A nanobody against a ribosome hibernation promoting factor

The surface covered by the nanobody ran across the β-strands of the target, a ribosome hibernation promoting factor from Planctomycetota, and over a loop and a neighbouring helix. The strands presented valines and alanines beside charged side chains, while the helix carried lysines and a glutamine. All structures and changes in binding described here came from computation, not measurement.

Target sequence: MSALENITIVARHLEITEAIKNYALQKAQKIKKFFEWILQIQVTLDIDGDNSHRAEMIVSVSRGPAMVAVASNPDMYRSIDLVVDKIEAQLKKHKGKIQTKIVRRKKPSTTETEGLESGAGA

Starting nanobody sequence: QVQLQESGGGLVQAGGSLRLSCAASGTTSRILFMGWYRQAPGKERELVAGIISSGITIYADSVKGRFTISRDNAKNTVYLQMNSLKPEDTAVYYCAVGVGGFTTDDDAADYWGQGTQVTVSS

Predicted complex (target, then binder):
Amino acid sequence: MSALENITIVARHLEITEAIKNYALQKAQKIKKFFEWILQIQVTLDIDGDNSHRAEMIVSVSRGPAMVAVASNPDMYRSIDLVVDKIEAQLKKHKGKIQTKIVRRKKPSTTETEGLESGAGA
Amino acid sequence: QVQLQESGGGLVQAGGSLRLSCAASGTTSRILFMGWYRQAPGKERELVAGIISSGITIYADSVKGRFTISRDNAKNTVYLQMNSLKPEDTAVYYCAVGVGGFTTDDDAADYWGQGTQVTVSS
Repeated sequence: MSALENITIVARHLEITEAIKNYALQKAQKIKKFFEWILQIQVTLDIDGDNSHRAEMIVSVSRGPAMVAVASNPDMYRSIDLVVDKIEAQLKKHKGKIQTKIVRRKKPSTTETEGLESGAGA
Repeated sequence: QVQLQESGGGLVQAGGSLRLSCAASGTTSRILFMGWYRQAPGKERELVAGIISSGITIYADSVKGRFTISRDNAKNTVYLQMNSLKPEDTAVYYCAVGVGGFTTDDDAADYWGQGTQVTVSS
């Protein structure tokens, strides 16, 4: 398990290099720092048996369903990049939707947008 | 190429149940995601439930505890059991299949069903 809290990199059916593991970890760390309301990130790296490298990224958040991205590519680094990009897009969209809905629905509350940005303890 | 056959929609009274099914045929060996999205008039299409290739299930918060997604791997068929239906569940429900990159909230599925109407009356 990573020394970084609530981030897990799992390999299935393949050996990954430390370089690939660290690449996935670095990408997940950046996401978690930018979106404080993320609770947990799991990245699963796998192979489909046809020289197709599958990356799966699951992001648990304080409100709403877990966000999932899955991609396959002959190059594991590209699969990781694809799922990270897709997750970032989902997180940005989610943040915007929550801020918009809270402002329009809970107009007088002093905490209208902050209920979803909770930090995880170190 | 994947062909989708949906069934199970219709009119039901509040508190009732419906079961949707979606069978995938054709080139199904690379399915990474099967699931259901819905779109009510004047609203954006939203994920209802899905199963990714690893077996993990995902649900929208509004349906957790009431809807159950399952998959028959031998038939490449996904089912959505919808219990305790409410008028706000009224929407067109779309089966969605991803064989390439997939994300839960941006409608990036590669194949879509024609949609089936679910109407929940009071």

Residues were numbered sequentially along each chain, not by an antibody scheme. Initially, the binder's CDR2 lay on the strands, and its CDR3 paired its backbone with the target's Val68 and Val70 and reached the helix at Gln90. Each variant was made from, and compared with, the best design so far, called the reference.

The first variant changed leucine 32 to glutamate in CDR1, where the leucine had packed against the target's Val70. By the model, it was more likely to bind, and it became the reference. Glu32 still touched Val70 and added a salt bridge to the target's Arg54, which probably outweighed its proximity to the target's negative Asp48.

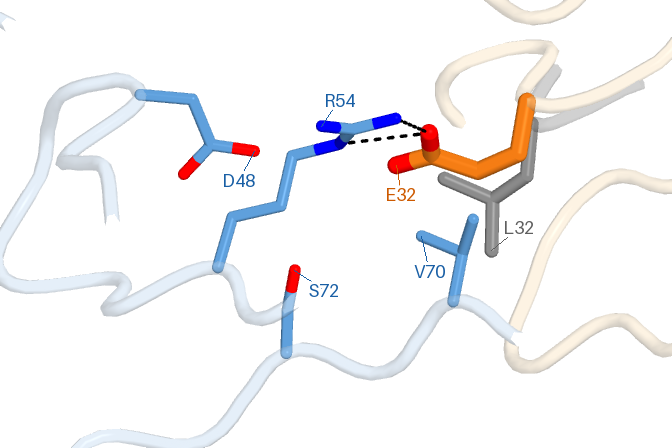
Leucine 32 to glutamate near the target's Asp48, Arg54 and Val70, with the old binder laid onto the new pose (old side chain gray, new orange, target residues blue). Dashes in these pictures mark polar contacts in a single prediction; the discussion ignores those that don't recur across predictions.

In CDR2, serine 54, which hydrogen-bonded to the target's Glu56, was changed to arginine. The predicted likelihood of binding rose, and the mutation was kept. The arginine formed a salt bridge with Glu56 and a hydrogen bond to the target's Thr44. These gains apparently offset the like charges of the target's nearby Arg12 and Arg54.

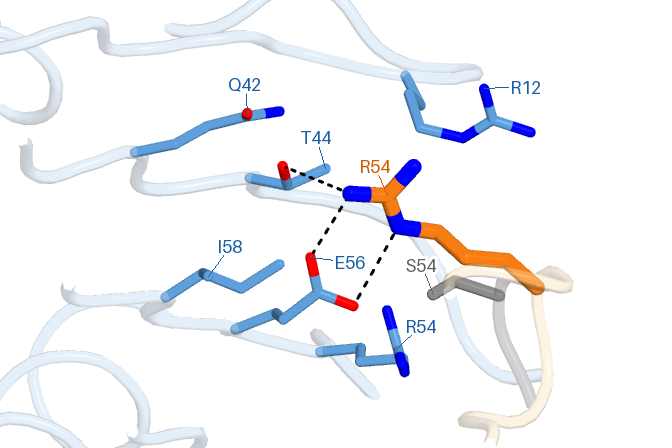
Serine 54 to arginine among the target's Arg12, Thr44, Arg54 and Glu56.

Arginine 30 to aspartate was paired with glycine 101 to glutamate. The arginine had only grazed the target's Asp48, and the glycine its Val70, Ala71 and Lys86. The model judged this variant less likely to bind, and it was dropped. Glu101 formed a salt bridge with Lys86, but Asp30 made no steady contact and the binder's Arg54 lost its bond to the target's Thr44. Either mutation could have been responsible.

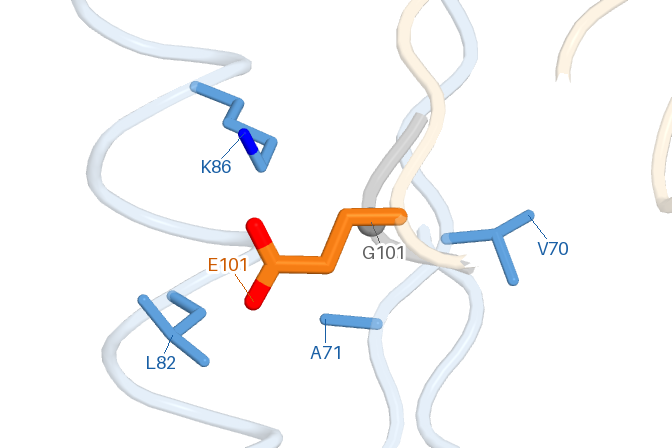
Glycine 101 to glutamate beside the target's Val70, Ala71 and Lys86.

Another variant combined threonine 104 to proline with aspartate 106 to glutamate. The threonine had hydrogen-bonded to the target's Val68 backbone and Gln90, and the aspartate had formed salt bridges with its Lys93 and Lys97. Binding was about as likely as before, by the model, and the reference stood. Pro104, lacking both an amide hydrogen and a hydroxyl, retained only packing on Val68, while Glu106 held only Lys97. The contacts did not explain why these losses cost so little.

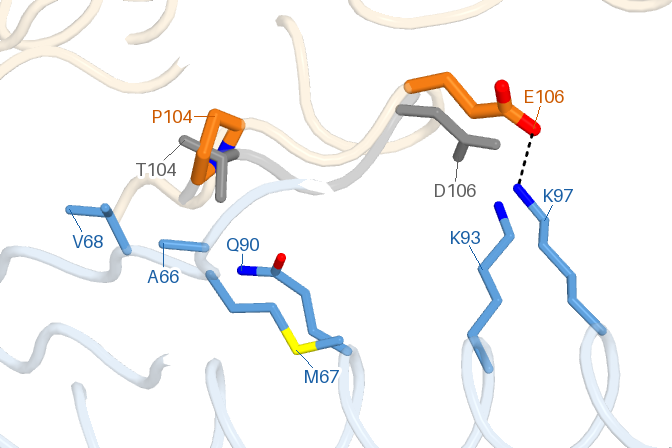
Threonine 104 to proline and aspartate 106 to glutamate, with the target's Val68, Gln90, Lys93 and Lys97.

Glutamate 32 to glutamine was tested with phenylalanine 102 to leucine. The glutamate had paired with the target's Arg54, and the phenylalanine's backbone with that of its Val70. The result was far less likely to bind, by the model, and was rejected. Gln32 offered a hydrogen bond in place of the salt bridge, and Leu102 lost the backbone pairing, only brushing the target's Val68 and Gln90. Both losses plausibly mattered, but their shares could not be separated.

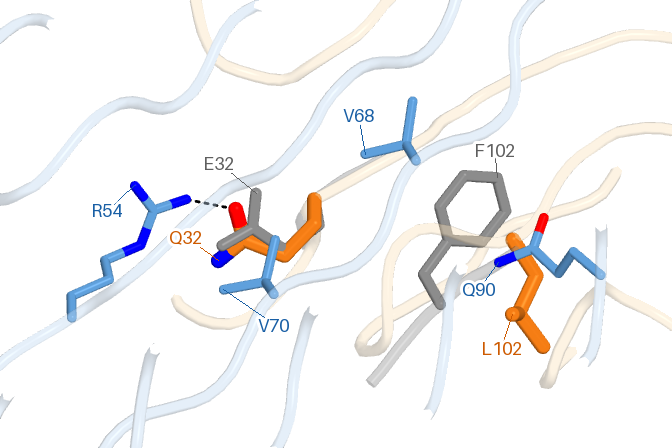
Glutamate 32 to glutamine and phenylalanine 102 to leucine near the target's Arg54, Val68, Val70 and Gln90, with the old binder laid onto the new pose.

Glycine 101 to threonine came together with threonine 103 to serine. The glycine had made little contact, whereas the threonine had packed on the target's Ala69 and Lys86 and hydrogen-bonded to its Gln90 and Val68 backbone. The model found this pair more likely to bind, making it the reference. Thr101 packed on the target's Ala71 and Lys86. Ser103 kept the packing without the hydrogen bonds, and the backbone of the binder's Asp105 now bonded to Gln90. The loop may have fitted more closely, though neither mutation was tested alone.

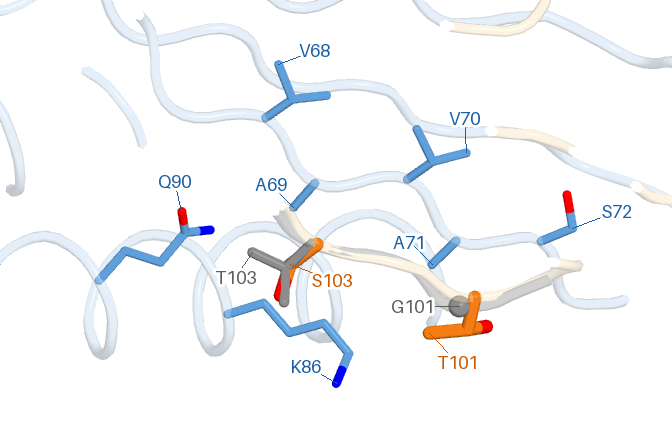
Glycine 101 to threonine and threonine 103 to serine against the target's Ala69, Ala71, Lys86 and Gln90.

Threonine 101, resting on the target's Ala71 and Lys86, was then changed to tyrosine. Binding became less likely in the model, so the threonine stayed. Tyr101 touched the same residues, but the binder's Asp105 lost its backbone bond to the target's Gln90, suggesting that the ring nudged the loop.

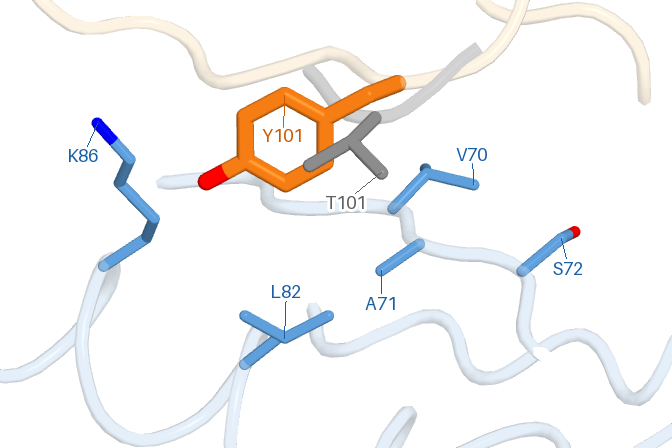
Threonine 101 to tyrosine near the target's Ala71, Leu82 and Lys86.

Serine 103 to tyrosine altered the residue lying on the target's Ala69 and Lys86. This variant was predicted to be less likely to bind and was set aside. The tyrosine extended its packing to the target's Gln90, while the binder's Asp105 lost both its packing and its hydrogen bond there. The larger side chain had probably displaced a useful neighbour.

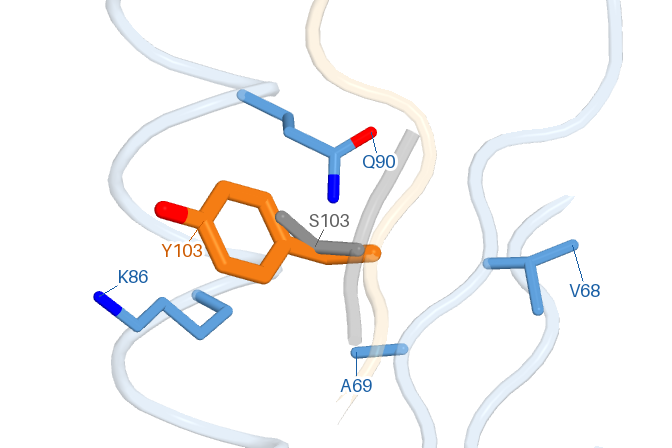
Serine 103 to tyrosine beside the target's Ala69, Lys86 and Gln90.

Threonine 101 to tyrosine was next combined with aspartate 105 to tyrosine. The threonine had packed on the target's Ala71 and Lys86, and the aspartate had contacted its Gln90 and formed a salt bridge with its Lys93. The modelled likelihood of binding fell sharply, and the variant was discarded. It could not be placed reliably on the target, so its contacts were unknown. Since Tyr101 alone had cost less, the lost charge or added bulk at 105 probably deepened the decline.

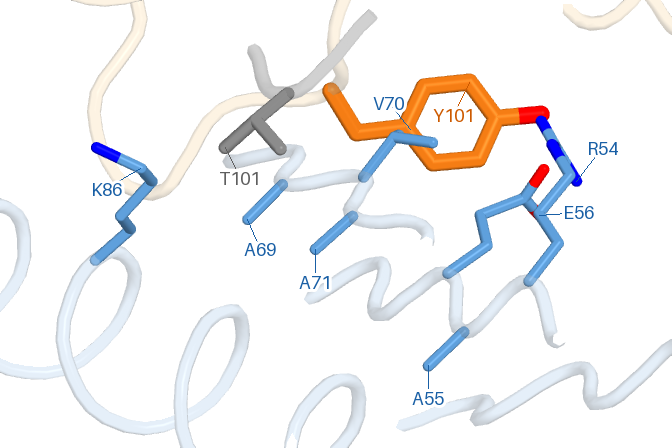
Threonine 101 to tyrosine near the target's Ala69, Val70, Ala71 and Lys86, with the variant laid onto the earlier design's pose.

Glycine 100, in faint contact with the target's Val70, was changed to phenylalanine. By the model, the variant was less likely to bind, and the glycine remained. The ring merely skimmed the target's Val70 and Ala71, so it may have burdened the loop without adding useful packing.

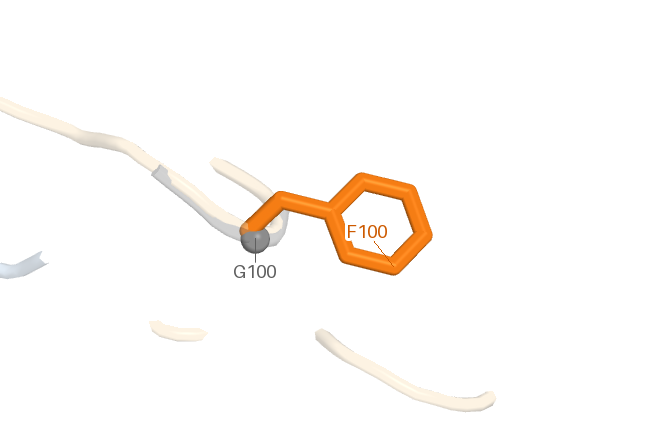
Glycine 100 to phenylalanine, with no target residue close enough to be drawn.

Alanine 109 to leucine changed a CDR3 residue with no steady target contact. The model rated the variant more likely to bind, and it became the reference. Leu109 also stayed clear of the target. Elsewhere, the binder's Phe102 gained packing on the target's Val70 and the binder's Arg54 regained its bond to Thr44, while other contacts lapsed. The benefit was presumably indirect, perhaps through loop shape.

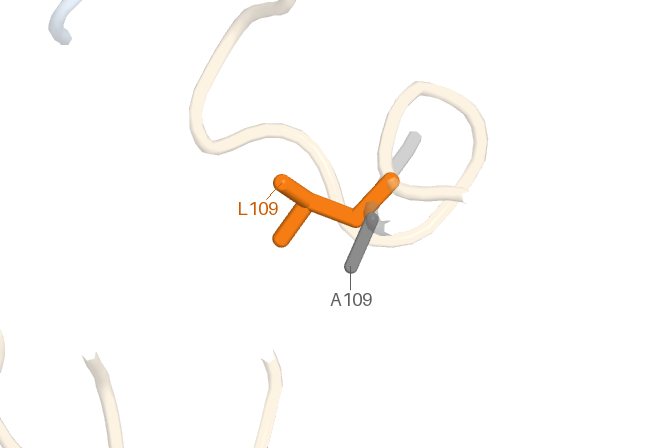
Alanine 109 to leucine, with no target residue close enough to be drawn.

Threonine 57 to alanine accompanied aspartate 107 to glycine. The threonine had no lasting contact, and the aspartate had formed a salt bridge with the target's Lys93. The predicted likelihood of binding hardly moved, and neither mutation was kept. Neither new residue engaged the target steadily. The lost bridge may have been dispensable because the binder's Asp105 still paired with Lys93.

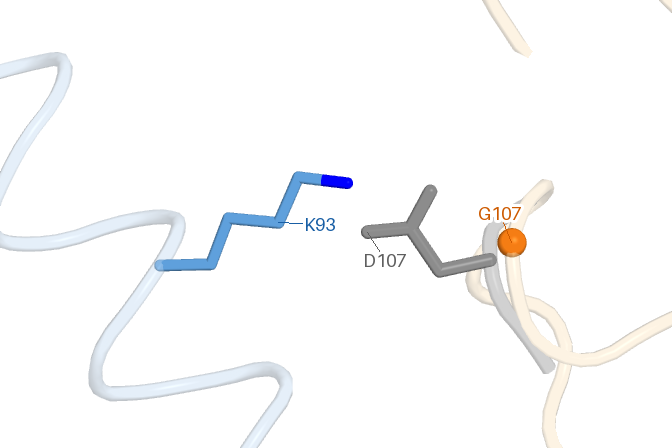
Aspartate 107 to glycine near the target's Lys93.

Aspartate 105, which packed on the target's Gln90 and Lys93 and paired with the lysine's charge, was changed to glutamate. The variant was about equally likely to bind, by the model, leaving the reference in place. Glu105 preserved these contacts, although the binder's Glu44 lost a salt bridge to the target's Lys97. Either acid seemed to suit position 105.

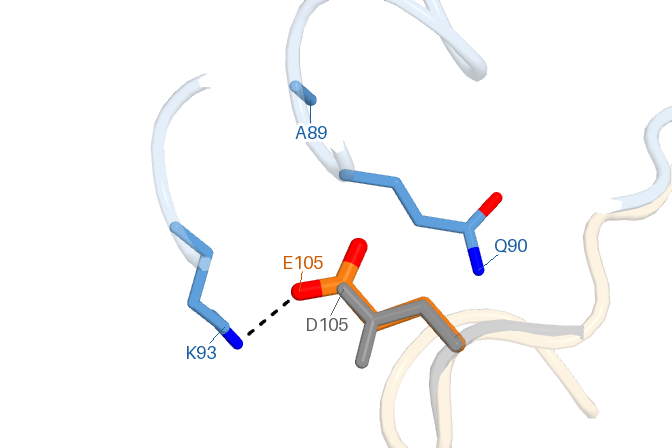
Aspartate 105 to glutamate beside the target's Ala89, Gln90 and Lys93.

Isoleucine 56 to leucine was joined with threonine 104 to methionine. The isoleucine had packed on the target's Ile58, and the threonine had hydrogen-bonded to its Val68 and Gln90. In the model, binding became much less likely, and the pair was rejected. Leu56 still met Ile58, and Met104 kept its packing and backbone pairing with Val68 but lost the hydroxyl's bonds. The proline variant had lost those too without a predicted penalty, so methionine's bulk or the change at 56 was a likelier cause.

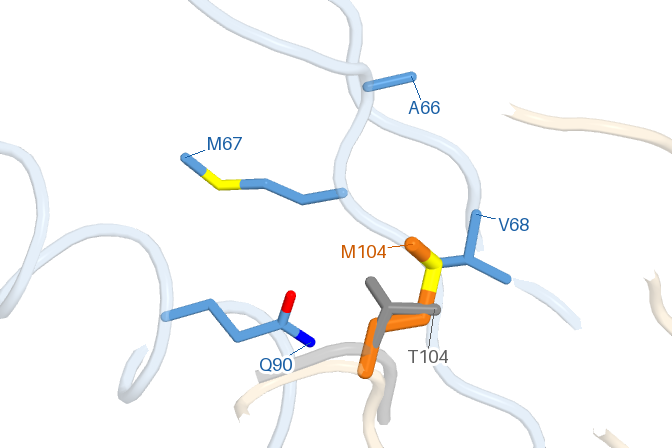
Threonine 104 to methionine near the target's Ala66, Met67, Val68 and Gln90.

Glycine 100 to alanine added a methyl group where the binder lightly touched the target's Val70 and Ala71. The model left the likelihood of binding essentially unchanged, and the reference was retained. Ala100 only grazed these residues and the target's Ser72. The position apparently tolerated a small side chain better than a ring.

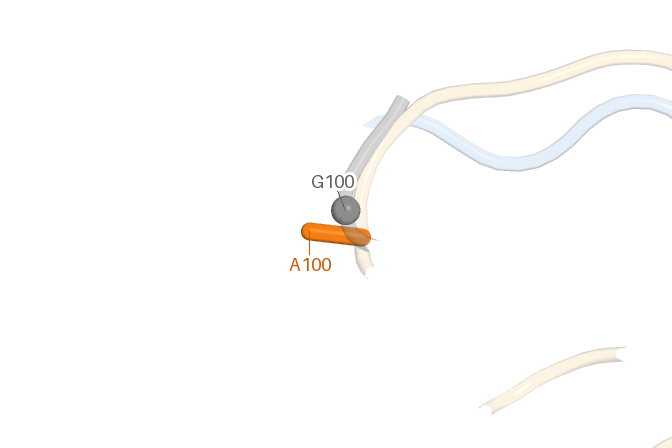
Glycine 100 to alanine, with no target residue close enough to be drawn.

Isoleucine 52 to leucine was made with alanine 108 to glycine. The isoleucine had only brushed the target's Glu56, Ile58 and Val68, and the alanine had no steady contact. This variant was more likely to bind, by the model, and was adopted. Leu52 packed on Val68, while Gly108 stayed off the target. The binder's Thr101 gained a hydrogen bond to the target's Ser72 backbone, and its Thr104 lost the one to Gln90. Better packing or a freer loop could each have helped.

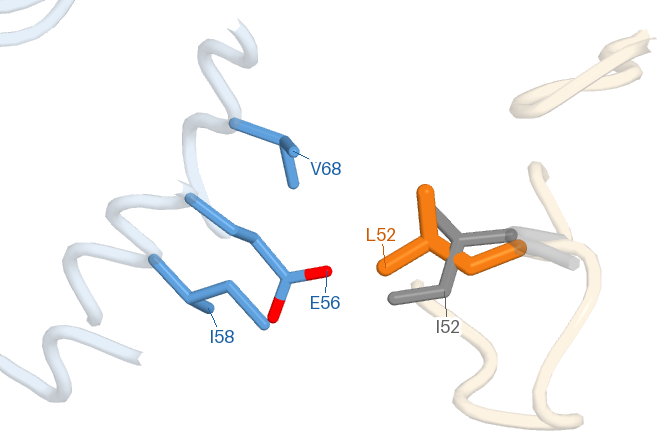
Isoleucine 52 to leucine beside the target's Glu56, Ile58 and Val68.

That variant was the best overall, carrying Glu32, Leu52, Arg54, Thr101, Ser103, Gly108 and Leu109. It was predicted to be far more likely to bind than the starting nanobody, and its interface was modelled with confidence.

Final nanobody sequence: QVQLQESGGGLVQAGGSLRLSCAASGTTSRIEFMGWYRQAPGKERELVAGILSRGITIYADSVKGRFTISRDNAKNTVYLQMNSLKPEDTAVYYCAVGVGTFSTDDDGLDYWGQGTQVTVSS

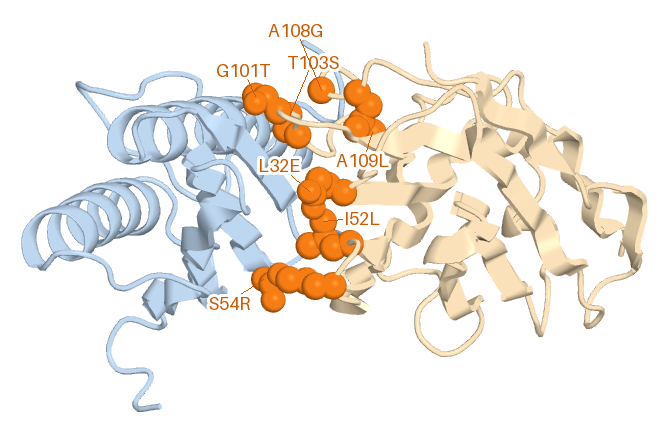
The final complex, with the target pale blue, the binder pale orange and side chains that differ from the start as orange spheres.

The predictions favored a binder that matched the charges on the target's strands, with glutamate at 32 facing the target's Arg54 and arginine at 54 facing its Glu56. Aliphatic side chains at binder positions 52, 56 and 58 covered the patch around the target's Ile58 and Val68. In CDR3, the binder's Phe102 and Thr104 paired their backbones with the target's Val70 and Val68, although the pairing at 104 appeared dispensable in one variant. Small residues at 101 and 103 suited the target's Ala69, Ala71 and Lys86, and either acid at 105 suited its Lys93. Leucine at 109 was favored despite making no steady contact.

The predictions argued against aromatic rings at 100, 101 and 103, and against tyrosine at 105 alongside Tyr101. They also disfavored Gln32 with Leu102, Leu56 with Met104, and Asp30 with Glu101, each tested only as a pair.